Interviewer: The target is a bacterial YdhG-like domain-containing protein: MDRSPRGAASKSRNDGGGASAKIRAYMASLPPESRAALQKLRADVKAAAPGAVESFSYGIPGFRLDGRLLVWCAAWKRHTSLYPITPALLRAHRVNVAGYETSKGTIRFPRTSPIPSALVRRLVKARVSEVKTAKKARS

The starting binder is a nanobody, numbered sequentially along its chain: EVQLVESGGGLVQPGRSLTLSCAASGFTGDIIAMGWYRQAPGKQRELVAAIFYGLINYADSVKGRFTISRDNAKNSIYLQMNSLRPEDTALYYCAAEGGDRDQRRYWGQGTQVTVSS

In silico complex, binder last:
């Protein structure tokens, strides 16, 4: 680690090892249908962002690319969610996301339907581009 | 520069209450998650409560006793800690995650909470 509690702009790191154990425990705690849906969502994120590293923060699993937040993905009682879905992503993909709830910076995939892999991969690839653009602007 | 400033810690007797505050400044875009973590001596830092995208996540050990809230206008979060116990003694850290341009996790300096007779 890097410096623990400072407010200064510093590169965020995984929790120093233990993300895998926390993710395993999180997944094990889920009901079977929720676990399966989240496993599918995680697989689609990995496929769309092969350089991303899994992480665990704010009590949920996620992925980071080059130390920056790519997405969080979590299972809830009635849906599986992907975050963040920025206003720019929403505008660029308006037609593709029209059938899903996209309020408050998230997209929610209802438990009652399969994870839409093509849409997930499209959104994640767009998110990869956002992360890379932000990195260039800061370097 | 991004800053997270915690306040409200102190020494209190068991059963009493405290309110922690964290004010965020210097973010160039939306703050997409904020939360409280704590670290007791010799232990790993653990999540206490987080608020993100209208969702709230609590550690099991604090459910029913602690309440997190957010004032979006002030970019601040609060932790109301009721029915404090000696095992709540820890350094409490504010954490925040930036979105568009600051896609990193930031930490405050921490505020000490000590619950002792």
């Amino acid at each position: 680690m890097d410096r623990s509690p400072r407010g200064a702009a510093s590169k965020s790191r995984n929790d120093g090892g233990g993300a895998s154990a926390k993710i395993r425990a999180y997944m094990a705690s889920l009901p079977p249908e929720s676990r399966a849906a989240l496993q599918k969502l995680r697989a689609d994120v990995k496929a769309a962002a092969p350089g991303a590293v899994e992480s665990f923060s704010y009590g949920i699993p996620g992925f980071r690319l080059d130390g920056r937040l790519l997405v969080w993905c979590a299972a809830w009682k009635r849906h599986t969610s992907l975050y963040p879905i920025t206003p720019a992503l929403l505008r660029a993909h308006r037609v593709n996301v029209a059938g899903y709830e996209t309020s408050k910076g998230t997209i929610r995939f209802p438990r009652t339907s399969p994870i839409p892999s093509a849409l997930v991969r499209r959104l994640v690839k767009a998110r990869v581009s956002e992360v890379k653009t932000a990195k260039k602007a800061r370097s | 520069e991004v800053q997270l400033v915690e306040s409200g810690g102190g020494l209190v007797q068991p059963g009493r209450s405290l309110t922690l505050s964290c004010a965020a400044s210097g973010f160039t875009g939306d703050i997409i998650a904020m939360g409280w973590y704590r670290q007791a001596p010799g232990k790993q830092r653990e999540l206490v409560a987080a608020i993100f995208y209208g969702l709230i996540n609590y550690a099991d050990s604090v459910k029913g006793r602690f309440t997190i809230s957010r004032d979006n206008a002030k970019n601040s979060i609060y932790l109301q800690m009721n029915s404090l116990r000696p095992e709540d003694t820890a350094l409490y850290y504010c954490a925040a995650e930036g979105g568009d341009r600051d896609q990193r996790r930031y930490w405050g300096q921490g505020t000490q909470v000590t619950v002792s007779s």

Designer: All structures and binding effects here are computed, and none has been tested by experiment.

Interviewer: What does R101G do in the binder's CDR3?

Designer: It is predicted to be tolerated, with no gain. The arginine only grazes target R68, A134 and R138, while glycine hydrogen-bonds to both target arginines through its backbone. The long side chain seems dispensable, and the starting design remains the current lead.

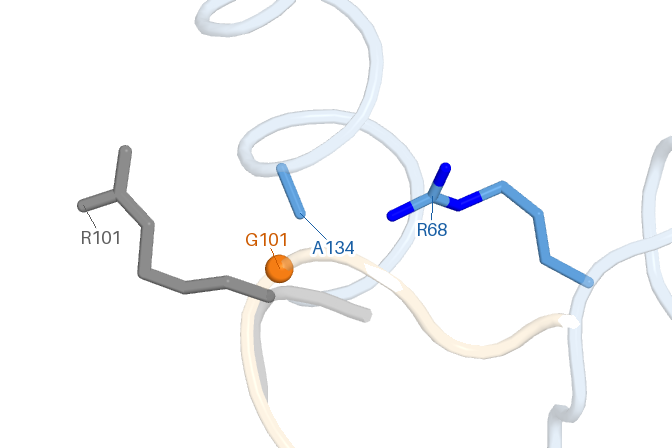
R101G near target R68 and A134, with the old side chain in gray, the new residue in orange and target residues in blue. Throughout, dashed lines are the polar contacts of just the one model drawn; the description keeps to bonds found in a majority of the models.

Interviewer: And R104M, in the same loop?

Designer: The predicted effect is neutral, so it is not kept. Binder R104 rests against target K11, close to the like charges of R68 and R138. Methionine removes that charge and packs against target K11, R13 and R68. Elsewhere, binder V2 gains target A9 while binder F52 loses target Y83, so the changes may cancel.

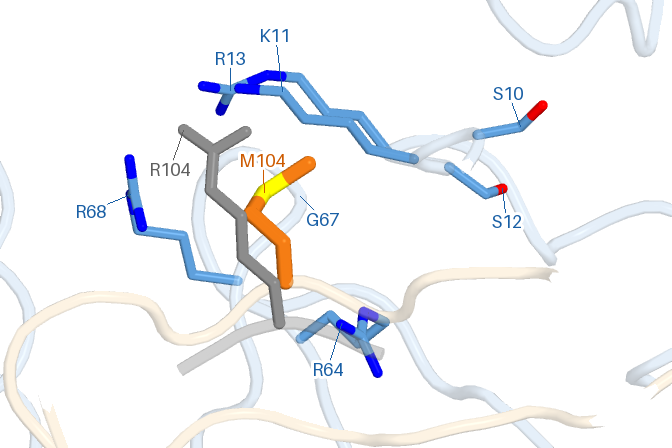
R104M beside target K11, R13, R64 and R68.

Interviewer: How does G35F+Q103Y+R104T fare?

Designer: It is predicted to be severely damaging and is dropped. In the current lead, CDR1 G35 lies at the edge of target Y58, binder Q103 pairs backbones with target L69, and binder R104 touches target K11. The variant has no reliable binding pose, so its contacts are unknown. Phenylalanine may not fit where glycine sits, but this variant cannot separate the three mutations.

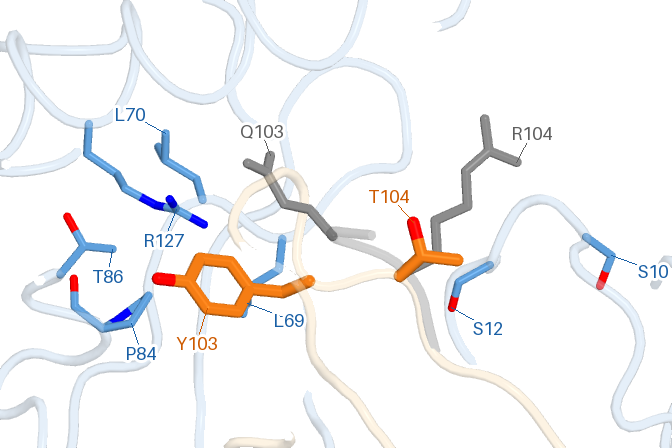
Q103Y and R104T, overlaid on the current lead's pose, near target S10, L69, P84 and R127.

Interviewer: What about N57S in CDR2?

Designer: Predicted binding is essentially unchanged, and the asparagine stays. It hydrogen-bonds to the backbone of target Y58, whereas the shorter serine only brushes Y58 and G59. Binder F52 gains contact with target W72, so the lost bond may be either minor or compensated.

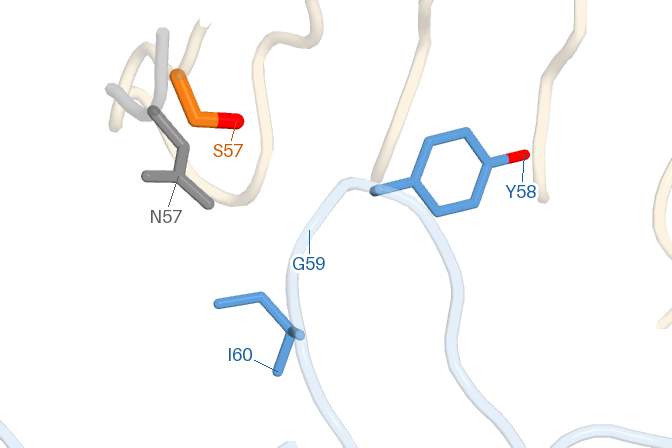
N57S next to target Y58, G59 and I60.

Interviewer: What happens with Y53V+G99F+R104Q?

Designer: The combination is predicted to be tolerated but does not displace the current lead. In CDR2, Y53 spans target W72, Y83, P84, K104 and G105, and valine retains only Y83. In CDR3, F99 reaches target P84 where glycine had no stable contact, while Q104 gives up target K11 and only skims R64, G67 and R68. The new aromatic ring may make up for the lost one.

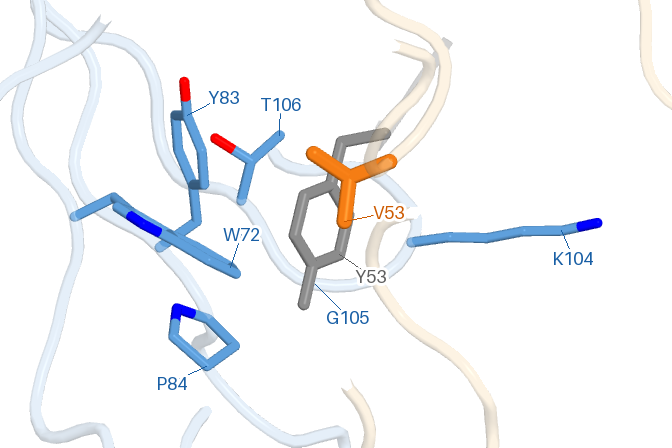
Y53V among target W72, Y83, P84, K104 and G105.

Interviewer: And D102N in CDR3?

Designer: Its predicted effect is neutral, and it is left out. The aspartate forms a salt bridge with target R138, while asparagine has no lasting partner. The backbone of binder A96 gains a hydrogen bond to target Y58. The salt bridge does not appear essential.

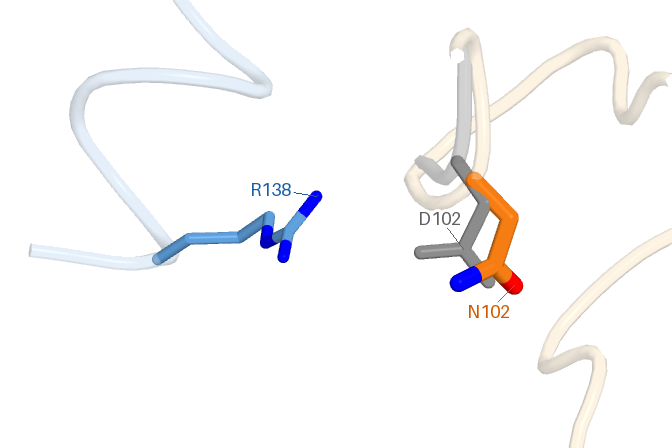
D102N beside target R138.

Interviewer: What does L55D do in CDR2?

Designer: It is predicted to improve binding, and this variant becomes the current lead. Leucine packs against target W76 and Y83. Aspartate still lies against W76, but also hydrogen-bonds to target W76, H79, S81 and Y83 and forms a salt bridge with R108. The pose shifts, taking binder Y53 off target W72 and P84. The likely lesson is that this aromatic patch offers polar partners that leucine cannot use.

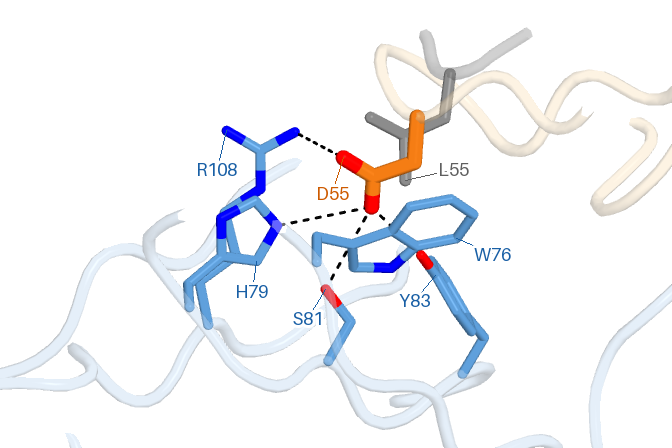
L55D among target W76, H79, S81, Y83 and R108.

Interviewer: How about R105E in CDR3?

Designer: The predicted effect is positive, so it joins L55D in the current lead. Arginine hydrogen-bonds to target S57 and packs against Y58, whereas glutamate makes only glancing contact with those residues and R64. These contacts alone do not explain the gain. A negative charge may sit better near target R64, and the binder also moves: its Y53 regains target W72 and P84, and its E97 backbone bonds to target Y58.

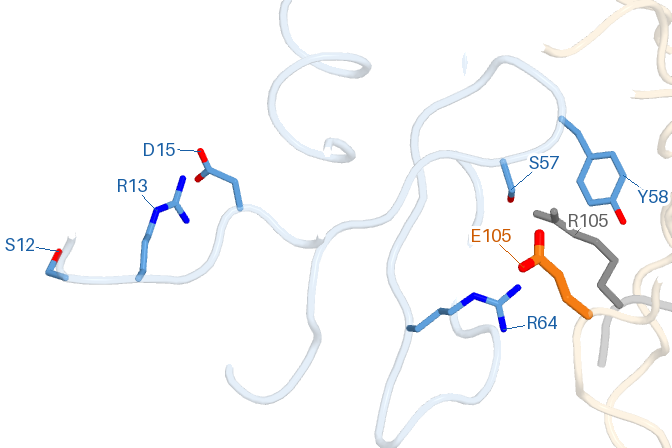
R105E near target D15, S57, Y58 and R64.

Interviewer: What comes of A33W+G35L+Y53L?

Designer: This variant is predicted to impair binding greatly and is discarded. Before the change, CDR1 A33 fits against target Y58 and W72, binder G35 borders that same tyrosine, and binder Y53 covers target W72, Y83, P84 and G105. Afterward, no dependable pose emerges. Crowding around target Y58 is plausible, though no single mutation can be blamed.

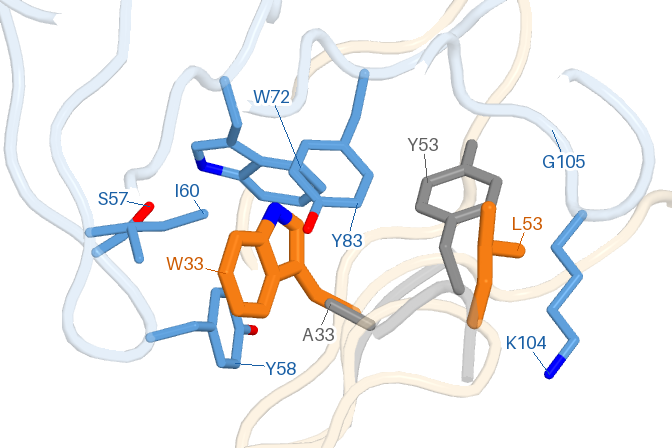
Y53L and A33W, overlaid on the current lead's pose, near target Y58, W72 and Y83.

Interviewer: And E97D in CDR3?

Designer: The predicted effect is strongly negative, so glutamate stays. Both acids form a salt bridge with target R64 and contact Y58, and aspartate even adds a hydrogen bond to Y58. But it no longer reaches target W72, the pose shifts, and binder D100 loses a salt bridge with target R127. Glutamate's extra methylene probably lets it meet all its partners without displacing the binder.

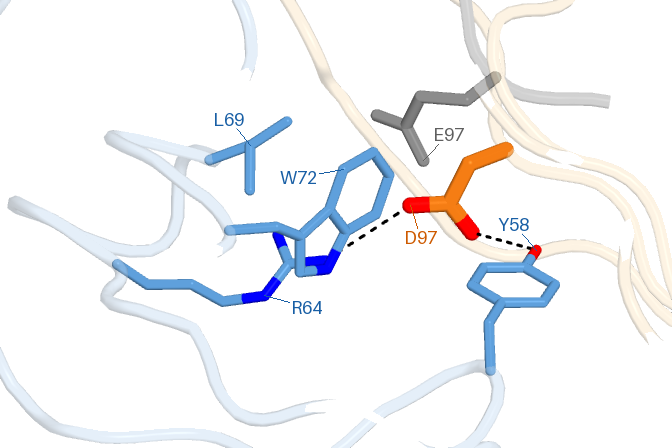
E97D among target Y58, R64, L69 and W72.

Interviewer: What does F52I do in CDR2?

Designer: It is predicted to be tolerated, without displacing the current lead. Both side chains pack against target Y58, I60 and Y83, and isoleucine exchanges W76 for W72 as the pose adjusts. Hydrophobic bulk seems to matter more here than an aromatic ring.

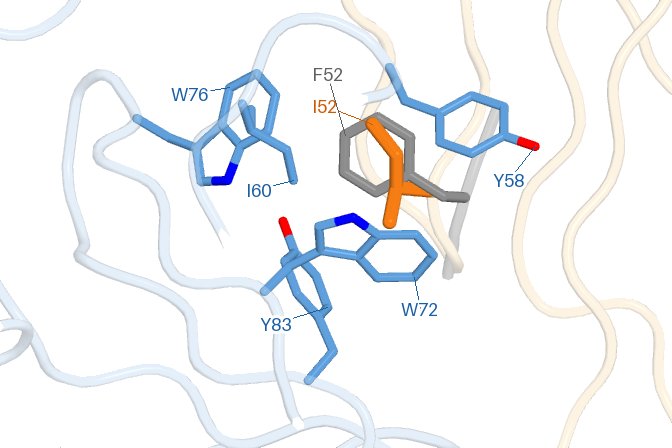
F52I against target Y58, I60, W72, W76 and Y83.

Interviewer: How does G54E+D55R+Q103W fare?

Designer: It is predicted to be advantageous, and all three mutations enter the current lead. In CDR2, G54 has no stable contact, while E54 packs against target K104 and forms a salt bridge with R108. Binder R55 gives up the aspartate's bridge to that arginine and puts a like charge near it, but keeps target W76 and hydrogen-bonds to H79.

In CDR3, Q103 only leans on target R68. Tryptophan spreads across target P84, T86, R127 and V131, with its backbone bonding to R64 and L69. The pose shifts too. Broader packing and the handover of the salt bridge to E54 may both help, but their shares cannot be separated.

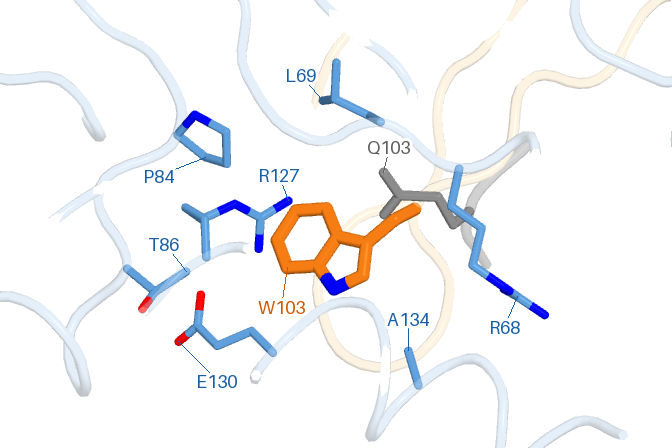
Q103W near target R68, L69, P84, T86 and R127.

Interviewer: What about G35N in CDR1?

Designer: It is predicted to be highly damaging and is rejected. Glycine scarcely touches target Y58, yet with asparagine the binder has no credible pose. This mutation stands alone, and both earlier variants that enlarged position 35 also lost their pose. Together they suggest little room for a side chain here.

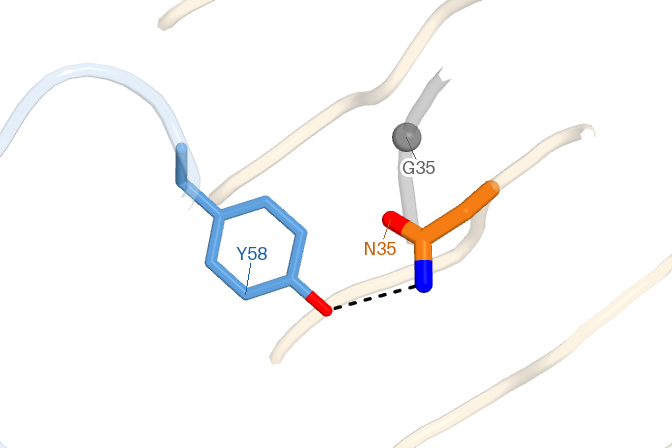
G35N beside target Y58.

Interviewer: And R104D in CDR3?

Designer: It is predicted to impair binding sharply, so arginine is retained. In the current lead, R104 packs against target R68 and R138 despite their shared charge. Aspartate loses both contacts and forms a salt bridge with target K11 instead. Methionine and glutamine were tolerated in earlier variants, so positive charge may not be required. A short, acidic side chain may simply suit this position poorly.

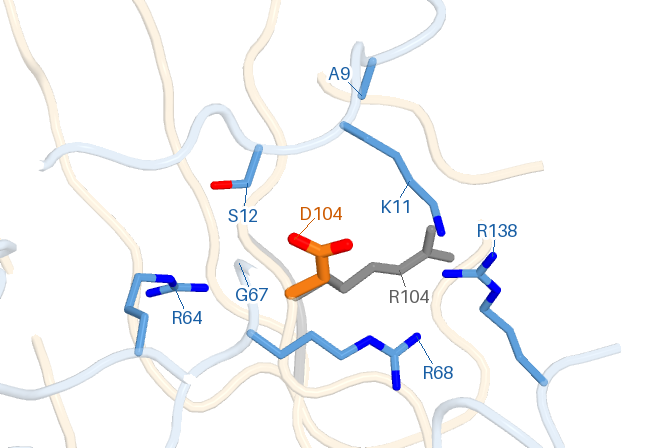
R104D near target K11, R64, R68 and R138.

Interviewer: What happens with D102W in that loop?

Designer: The predicted effect is negative, and the current lead stands. Tryptophan preserves the backbone hydrogen bond to target R68 and adds packing against R138. However, binder W103 loses target V131, and binder F52 trades target W76 for W72. The added bulk may unsettle more useful contacts.

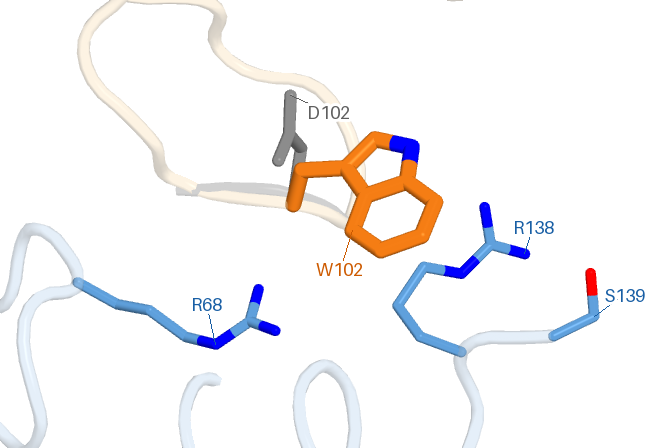
D102W beside target R68, R138 and S139.

Interviewer: How about Y53L+G99L+W103Q?

Designer: This set is predicted to be very damaging and is not adopted. Binder L53 keeps target Y83 but loses W72 and G105. Binder L99 reaches target P84 and T86, which glycine did not. Binder Q103 hydrogen-bonds to target L69 and R127 but lacks tryptophan's broad packing. The pose also moves, and binder E97 stops packing against target Y58. Losing two aromatic surfaces is a plausible cause, although neither loss is isolated.

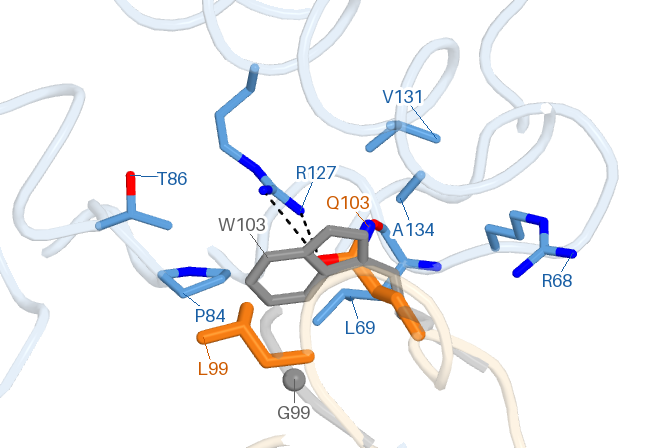
W103Q and G99L near target L69, P84, T86, R127 and V131.

Interviewer: And D102E+W103N+R104Y in CDR3?

Designer: It is predicted to impair binding and is set aside. Binder E102 loses the backbone bond to target R68. Binder N103 keeps the backbone pairing with target L69 and bonds to R68, but leaves the tryptophan's patch. Binder Y104 contacts target K11, G67 and R68, while losing R138. Binder E97 again stops packing against target Y58. The new contacts apparently do not repay these losses.

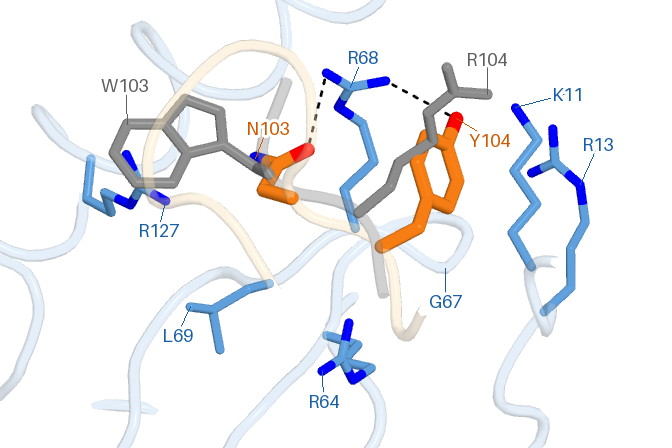
W103N and R104Y near target K11, G67, R68, L69 and R127.

Interviewer: Which design comes out best overall?

Designer: The one carrying G54E+L55R+Q103W+R105E relative to the start, which it far exceeds in predicted binding. Its interface is modelled with confidence, and its sequence is: EVQLVESGGGLVQPGRSLTLSCAASGFTGDIIAMGWYRQAPGKQRELVAAIFYERINYADSVKGRFTISRDNAKNSIYLQMNSLRPEDTALYYCAAEGGDRDWREYWGQGTQVTVSS

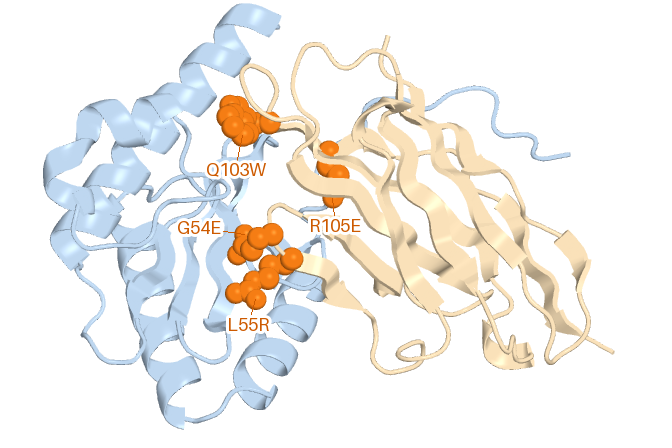
The final complex, with the target in pale blue, the binder in pale orange and the side chains that differ from the start as orange spheres.

Interviewer: What does this target want from a binder?

Designer: The predictions favor a close fit around target Y58 and W72. Binder A33, Y37, L47, A50 and A95 surround that tyrosine, with glycine at 35 apparently leaving it room. Binder position 97 prefers glutamate, long enough to touch both rings while pairing with target R64.

In CDR2, they favor a hydrophobic side chain at 52, with tyrosine retained at 53. Positions 54 and 55 do best with polar residues, including an acid within reach of target R108. In CDR3, the favored design lays tryptophan 103 across target P84, T86, R127 and V131, keeps a long side chain at 104, and has glutamate rather than arginine at 105.

The predictions argue against enlarging binder G35, shortening E97, or placing aspartate at 104 or tryptophan at 102. Both combinations that replace W103 also fare worse. On this target, an added salt bridge or hydrogen bond is no assurance of better predicted binding when existing packing is lost.